# Shaping a nanobody against a bacterial acetyltransferase

An arginine reaches out from a helix of the target, L-methionine sulfoximine/L-methionine sulfone acetyltransferase from Pseudomonadota, to meet a nanobody's CDR2 loop. The nanobody's framework lies along that helix, while CDR3 reaches neighboring loops and strands. All structures and binding outcomes here are computed, and none has been tested experimentally.

Target: MSSSNAPHSSSSATQAPRRVGTDLARSACTVRPVRDDDLPAITAIYAHHVRNGSASFEEIPPDEVEMRTRCAKVLDAGLPYLVAERDARVLGYAYATHYRPRSAYRFTLEDSVYIAPDAIGQGVGRALLLTLIARCEGGPWRQLIANVGDSGNQASLALHAACGFQHAGMLKSVGFKFGRWIDTVLMQRPLNAGDTTLPE

Starting nanobody: QVQLQESGGGLVQPGGSLRLSCAASGSINGILAMGWYRQDPGKGRELVALILSDGITVYAGSVKGRFTISRDNAKNTVYLEMSSLKPEDTAVYYCNALKLRSSFGMESFWGQGTQVTVSS

Predicted structure:
């Protein structure tokens, strides 16, 4: 993490496994593209995960201005940035970025998913991630990568597996947060035809 | 193997309505989401509407309030009700299904496309 233009961590957000809930009527959320007035809630959700978890390898929460800049970069690249809401309240968000900047990676994306702490376990992450995948299926991309912070994050691993990702590897002890070493687990799934055809 | 059969496209005047249908057959167990995409010549496919297996729906901003996606589980058919149509809605519309593979991974299946033309 010594690159001069190092982006913030691309790790995927942690989400608890979806429960088969007795409150199914309250699990009905809407997923939609981000709007400008979502950014305060997005900033607060990310700040929670920066302060309290290993799904983000950042240690100081970005302010709303920085979060707006990051969101604008995703949209300017023609990539999806999505919000899940219920009763006009943002429950979580997800977006795709290019996996790495070099041109040979131009068909490979990375997902990020973050859920409000009081909305975990309600199927919000699944709705966000499936919708993100669907948005990417309309584009030219061929692979989707997840970086899951902390190999013990079974909720995020299970979410991605349920959405068709497979374990691709583990980078041991590449993060340091909360006084401990943290692994990154790599997961991967194809988009569109994957590697079975050449891109146009 | 999933087969998707689309119908309902055609020529309509601005302000008009159309209903698109997409019937899924074959190995349809494990479909997690179905949706409608549209494509102008020389461009990528834009997601128009999506319905997840649990009933959550998603719409592009340009069609929200005018288009409605729905699913008839008994017929394995997804519908797109299109109203208040505008010339900019003119495109080839494609049905898509995202299916979880039995081992791991996910496959994307596409219909052949149906033309919608909104012109006076």
């Amino acid at each position: 993490m010594s690159s001069s233009n190092a982006p913030h961590s691309s790790s995927s957000a942690t989400q608890a496994p979806r429960r088969v809930g007795t409150d199914l009527a309250r699990s009905a959320c809407t997923v939609r593209p981000v709007r400008d007035d979502d950014l305060p809630a997005i900033t607060a959700i990310y700040a929670h995960h920066v302060r309290n978890g290993s799904a983000s390898f950042e240690e100081i929460p970005p302010d709303e201005v920085e979060m707006r800049t990051r969101c604008a970069k995703v949209l300017d690249a023609g990539l999806p940035y999505l919000v899940a809401e219920r009763d006009a309240r943002v429950l979580g968000y997800a977006y795709a970025t290019h996996y790495r900047p070099r041109s040979a990676y131009r068909f490979t994306l990375e997902d990020s998913v973050y859920i409000a702490p009081d909305a975990i376990g309600q199927g919000v992450g699944r709705a966000l991630l499936l919708t993100l995948i669907a948005r990417c299926e309309g584009g030219p991309w061929r692979q989707l990568i997840a970086n899951v912070g902390d190999s013990g994050n079974q909720a995020s691993l299970a979410l991605h597996a349920a959405c068709g990702f497979q374990h691709a590897g583990m980078l041991k002890s590449v993060g340091f947060k909360f006084g401990r070493w943290i692994d990154t687990v790599l997961m991967q799934r194809p988009l569109n035809a994957g590697d079975t055809t050449l891109p146009e | 193997q999933v087969q998707l059969q689309e119908s309902g496209g055609g020529l309509v005047q601005p302000g008009g309505s159309l209903r698109l249908s997409c019937a899924a057959s074959g190995s349809i167990n494990g479909i997690l989401a179905m949706g409608w995409y549209r494509q102008d010549p020389g461009k990528g496919r834009e997601l128009v509407a999506l319905i997840l297996s649990d009933g959550i729906t998603v719409y592009a901003g340009s069609v929200k309030g005018r288009f409605t996606i729905s699913r008839d589980n008994a017929k394995n058919t997804v519908y797109l009700e299109m109203s208040s149509l505008k010339p900019e809605d003119t495109a080839v519309y494609y049905c898509n299904a995202l299916k979880l593979r039995s081992s791991f991974g996910m496959e994307s299946f596409w219909g052949q496309g149906t033309q919608v033309t909104v012109s006076s």

Numbering is sequential along each chain. Every swap is in the binder, and each variant is built on and compared with the baseline, the best design so far.

## 1. Positions 53 and 56

With S to G at position 53 and I to L at position 56, does the binder become less sticky?

Result: Yes, it is predicted to be far less sticky, with no reliable pose. In CDR2, S53 hydrogen-bonds to target R126, while I56 only grazes the target. Glycine cannot make that side-chain bond, though either swap could be responsible.

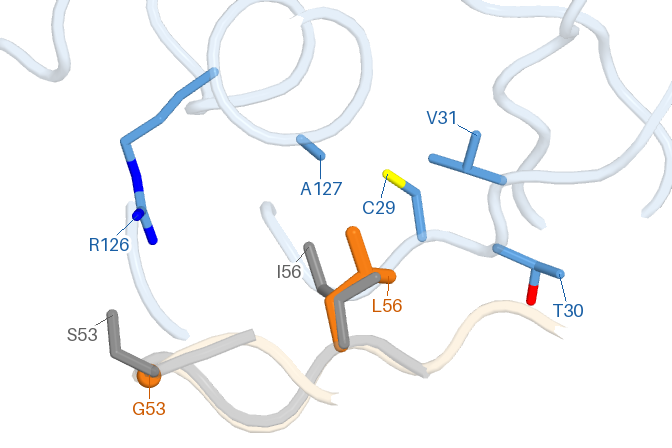
S to G at 53 and I to L at 56 near target V31, R126 and A127, with old side chains gray, new ones orange and target residues blue. Dashes in these pictures mark polar contacts in a single prediction; a bond that most other predictions lack is treated as absent in the text.

## 2. Position 108

If S to V at position 108 is the only difference, does binding remain the same?

Result: No, predicted binding falls sharply, and no convincing complex forms. S108 in CDR3 hydrogen-bonds to target E137. Valine removes the hydroxyl and adds a branch near the backbone, and either could matter.

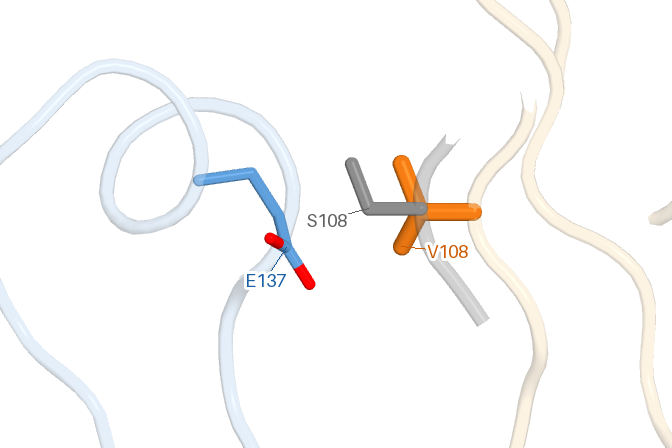
S to V at 108 beside target E137.

## 3. Positions 100 and 105

Are L to V at position 100 and G to R at position 105 neutral together?

Result: No, they are predicted to be highly detrimental, leaving the pose uncertain. In the baseline's CDR3, L100 skims target A161 through G164, and G105 makes a backbone hydrogen bond with target G164. Arginine may crowd this close approach, but its effect is not isolated.

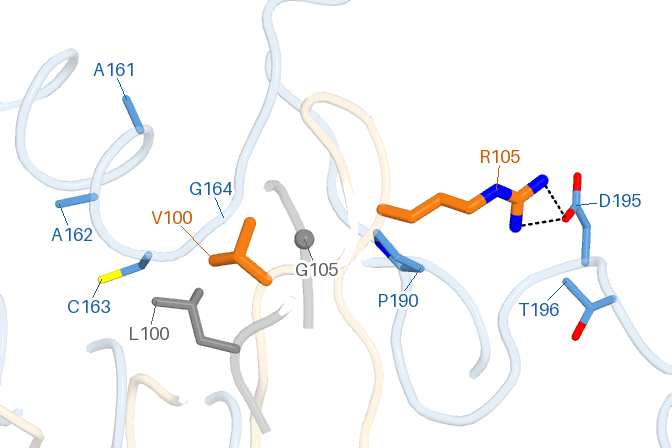
L to V at 100 and G to R at 105 near target A161 through G164.

## 4. Position 57

Does the variant with T to I at position 57 bind less well than the baseline?

Result: Yes, far less well in the prediction, which finds no dependable pose. T57 in CDR2 hardly meets target T30 and V31, so its contacts do not explain the loss.

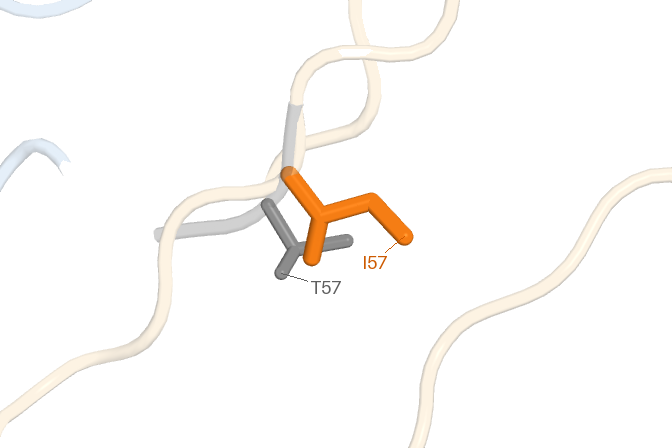
T to I at 57, with no target residue close enough to draw.

## 5. Positions 58 and 105

Do V to Q at position 58 and G to Y at position 105 compromise binding?

Result: Yes, modelled binding is severely compromised, with no credible placement. V58 in CDR2 rests against target V31 and T131, and G105 lies against target G164. Both replacements need more room, so either might crowd the interface.

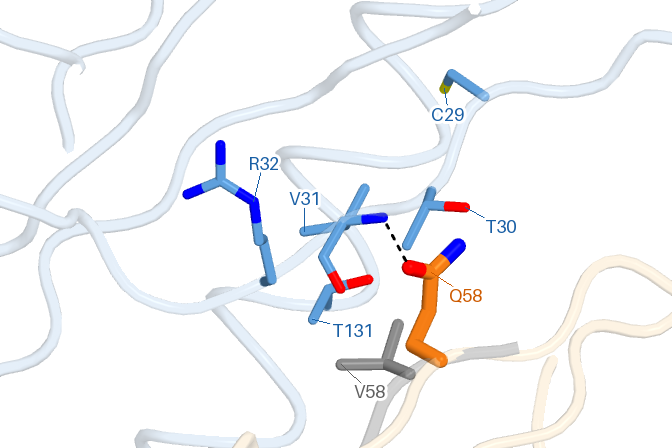
V to Q at 58 near target V31 and T131.

## 6. Position 104

Is F to G at position 104 likely to loosen the binder's hold?

Result: Unlikely; the hold is predicted to tighten, and this variant becomes the baseline. The CDR3 phenylalanine leans on target Q166, which glycine scarcely reaches. Binder G105 also loses its backbone bond to target G164. Lost contacts cannot explain a gain, but the loop may settle more easily without the ring.

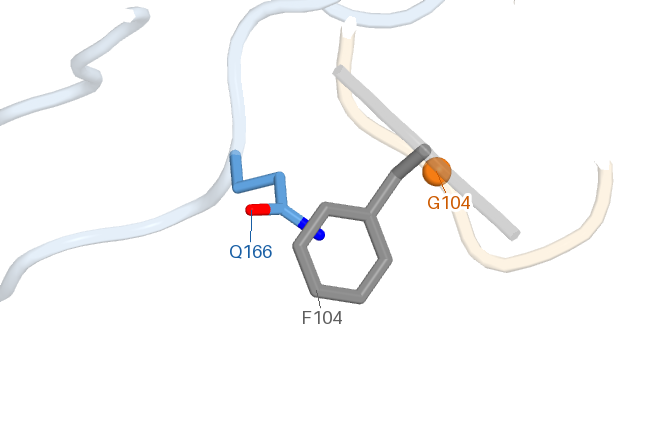
F to G at 104 beside target Q166.

## 7. Positions 53 and 58

With S to D at position 53 and V to S at position 58, does the binder become less sticky?

Result: No, it is predicted to be stickier, and both swaps join the baseline. Negatively charged D53 turns the hydrogen bond with target R126 into a salt bridge. S58 keeps valine's contact with target V31 and adds a hydrogen bond to its backbone.

Nearby, binder I56 settles against target C29 and A127, and binder T57 gains a backbone bond with target V31. Binder D54 gives up its own bridge to R126, and binder S108 its bond to target E137. Neither swap can take sole credit.

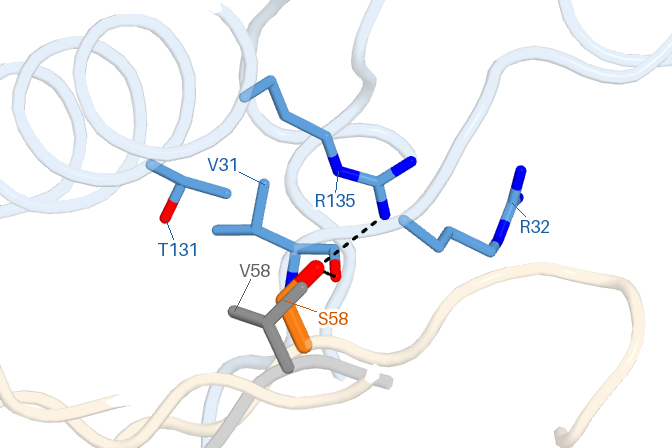
V to S at 58 near target V31 and T131.

## 8. Positions 52 and 105

With L to Y at position 52 and G to L at position 105, does binding remain the same?

Result: No, computed binding drops steeply, and no trustworthy pose emerges. L52 in CDR2 fits against target A127 and L130, a hydrophobic patch where tyrosine may be too bulky. G105 now only brushes the target, but enlarging it is again part of a failed pair.

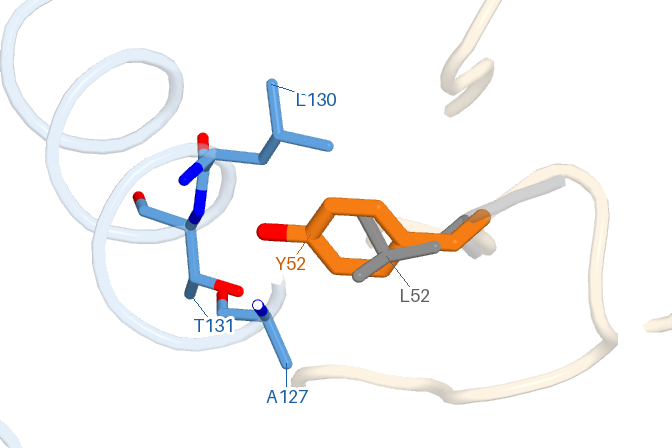
L to Y at 52, laid onto the baseline's pose, near target A127, L130 and T131.

## 9. Position 53

Is D to V at position 53 a neutral swap?

Result: No, it is predicted to be very detrimental. Valine cannot form the salt bridge and hardly reaches target R126. Farther away, binder L98 loses target A134 and E137, and binder M106 loses target R189. A polar partner for R126 seems to steady the wider interface.

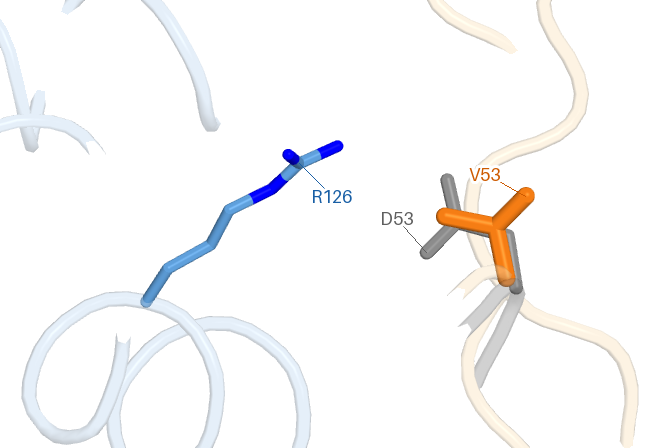
D to V at 53 beside target R126.

## 10. Positions 106 and 108

Does the variant with M to I at position 106 and S to T at position 108 bind less well?

Result: Yes, it is expected to bind less well. I106 in CDR3 keeps methionine's contacts with target C163, G164 and R189, and T108, like serine, only grazes target E137. Binder Y37 shifts from target E137 to G138, and binder L98 loses its packing. Both new side chains branch near the backbone, which may disturb the loop.

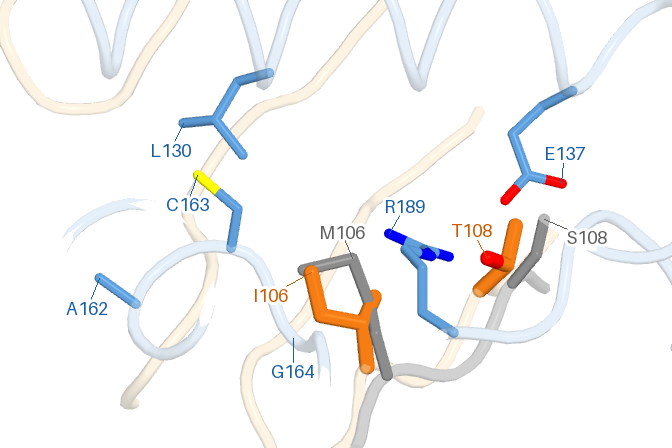
M to I at 106 and S to T at 108 near target E137, C163, G164 and R189.

## 11. Position 98

Does L to F at position 98 compromise binding?

Result: No, predicted binding is about intact, and the baseline stays. Phenylalanine covers target A134 and E137 as leucine does, although binder W110 loses contact with target G138. This CDR3 position seems to accept either hydrophobic shape.

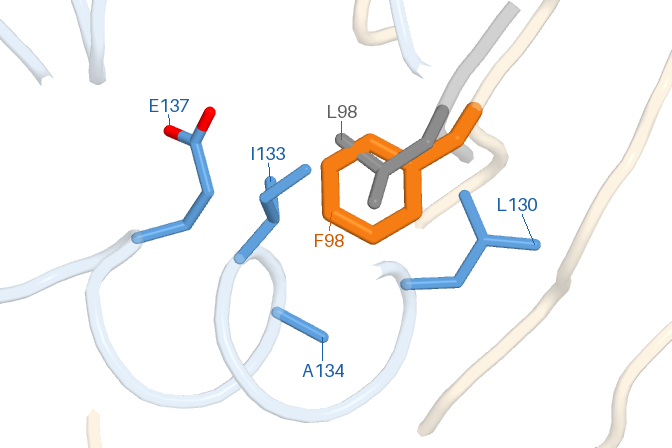
L to F at 98 near target A134 and E137.

## 12. Positions 56 and 57

Are I to M at position 56 and T to R at position 57 likely to loosen the hold?

Result: Unlikely; the modelled hold is about the same, so neither is kept. M56 retains target A127 and trades target C29 for T30 and V31. R57 loses the backbone bond to V31, a loss the new packing may offset. Since arginine is tolerated here, size alone is unlikely to explain isoleucine's earlier failure at 57.

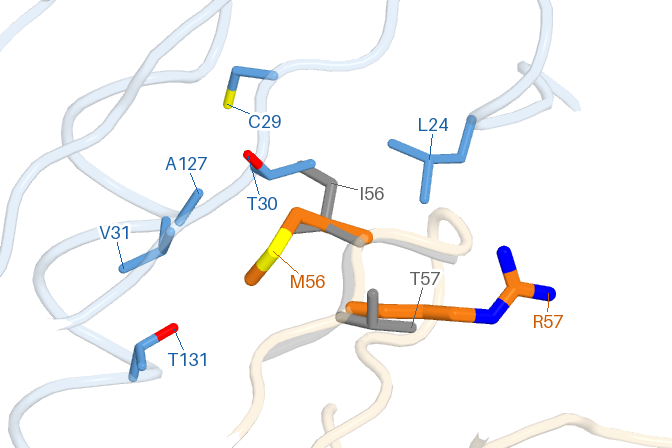
I to M at 56 and T to R at 57 near target C29, T30, V31 and A127.

## 13. Position 59

With Y to L at position 59, does the binder become less sticky?

Result: No, it is predicted to be about equally sticky, and the baseline stands. Y59 in CDR2 has a backbone-mediated hydrogen bond with target R135, whereas leucine just skims target V31 and P33. Binder L98 and W110 lose their packing, but binder D54 regains its bridge to target R126, perhaps compensating.

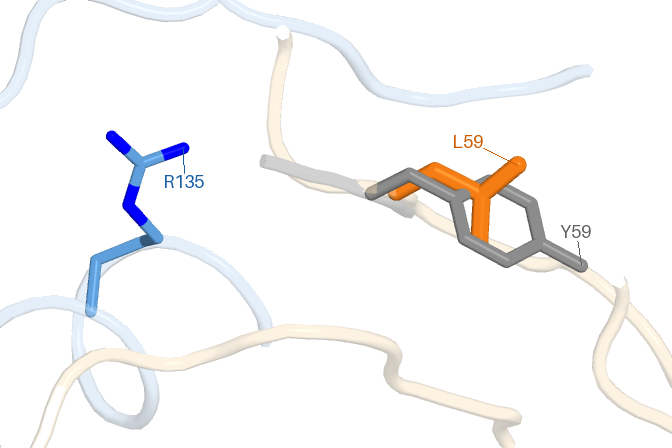
Y to L at 59 beside target R135.

## 14. Position 106

If M to L at position 106 is the only difference, does binding remain the same?

Result: Yes, roughly the same in the model, so methionine stays. Leucine keeps target C163 and R189, trades target G164 for I133, and adds a backbone-mediated hydrogen bond with R189. Similar hydrophobic bulk appears sufficient.

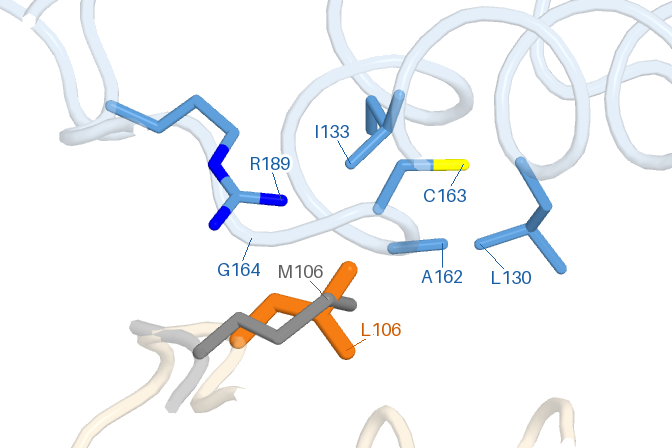
M to L at 106 near target I133, C163, G164 and R189.

## 15. Positions 59 and 108

Are Y to T at position 59 and S to T at position 108 neutral together?

Result: No, they are predicted to be detrimental. T59 loses the bond to target R135, while T108 gains packing and a hydrogen bond with target E137. Every variant with a branched residue at 108 has fared worse, suggesting that shape matters more than this bond, although threonine is never tested alone.

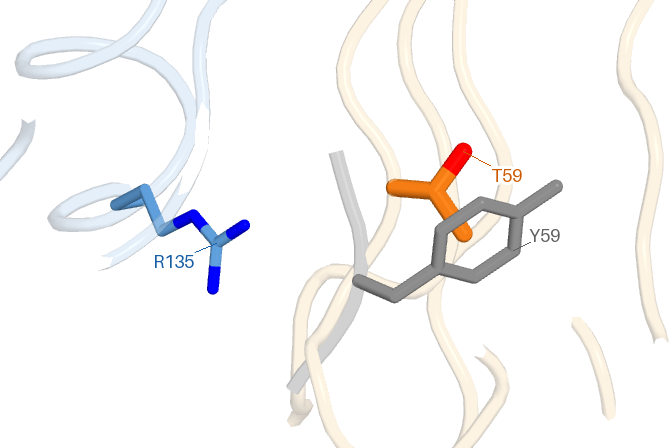
Y to T at 59 beside target R135.

## 16. Positions 56 and 104

Does the variant with I to T at position 56 and G to R at position 104 bind less well?

Result: No, it is expected to bind about as well, and the baseline is unchanged. The smaller T56 keeps target A127 but loses C29, while binder M106 gains target L130. R104, like glycine, hardly meets target Q166, so glycine is apparently not essential there.

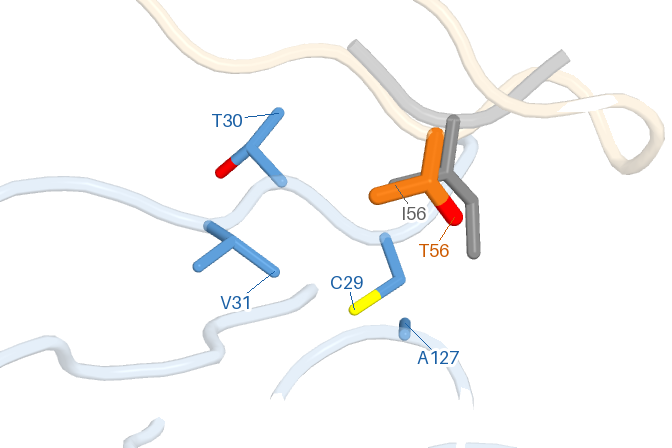
I to T at 56 near target C29 and A127.

## What this target wants

The best design is variant 7, carrying S to D at position 53, V to S at position 58 and F to G at position 104. It has a confidently modelled interface and is predicted to bind far better than the start.

Final nanobody: QVQLQESGGGLVQPGGSLRLSCAASGSINGILAMGWYRQDPGKGRELVALILDDGITSYAGSVKGRFTISRDNAKNTVYLEMSSLKPEDTAVYYCNALKLRSSGGMESFWGQGTQVTVSS

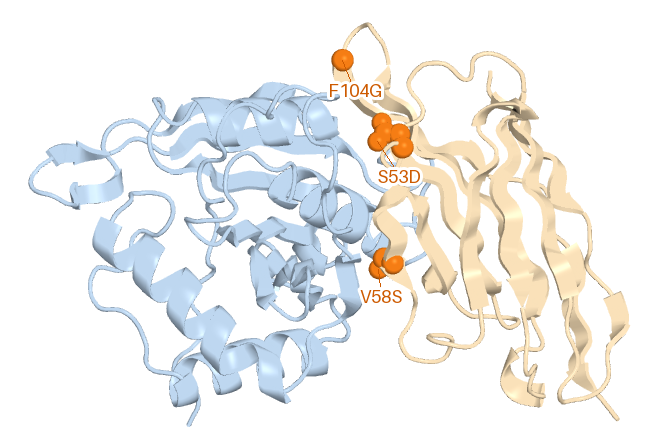
The final complex, with the target pale blue, the binder pale orange and changed side chains as orange spheres.

The predictions favor hydrophobic cover along the target helix from A127 to R135, supplied by binder L32, L47, L50, L52 and L98. Binder Y37 and R45 add hydrogen bonds to the backbone of target A134 and G138. Most of these positions are never varied, so their role is inferred from contacts.

In CDR2, the predictions favor aspartate at 53 facing target R126, together with a small hydroxyl at 58 for the backbone of target V31. In CDR3, they accept leucine or phenylalanine at 98 and methionine or leucine at 106, and prefer glycine to phenylalanine at 104.

They argue against valine at 53 or 108 and isoleucine at 57. Threonine at 108, tyrosine at 52 and anything larger than glycine at 105 are also suspect, though that evidence comes only from paired swaps.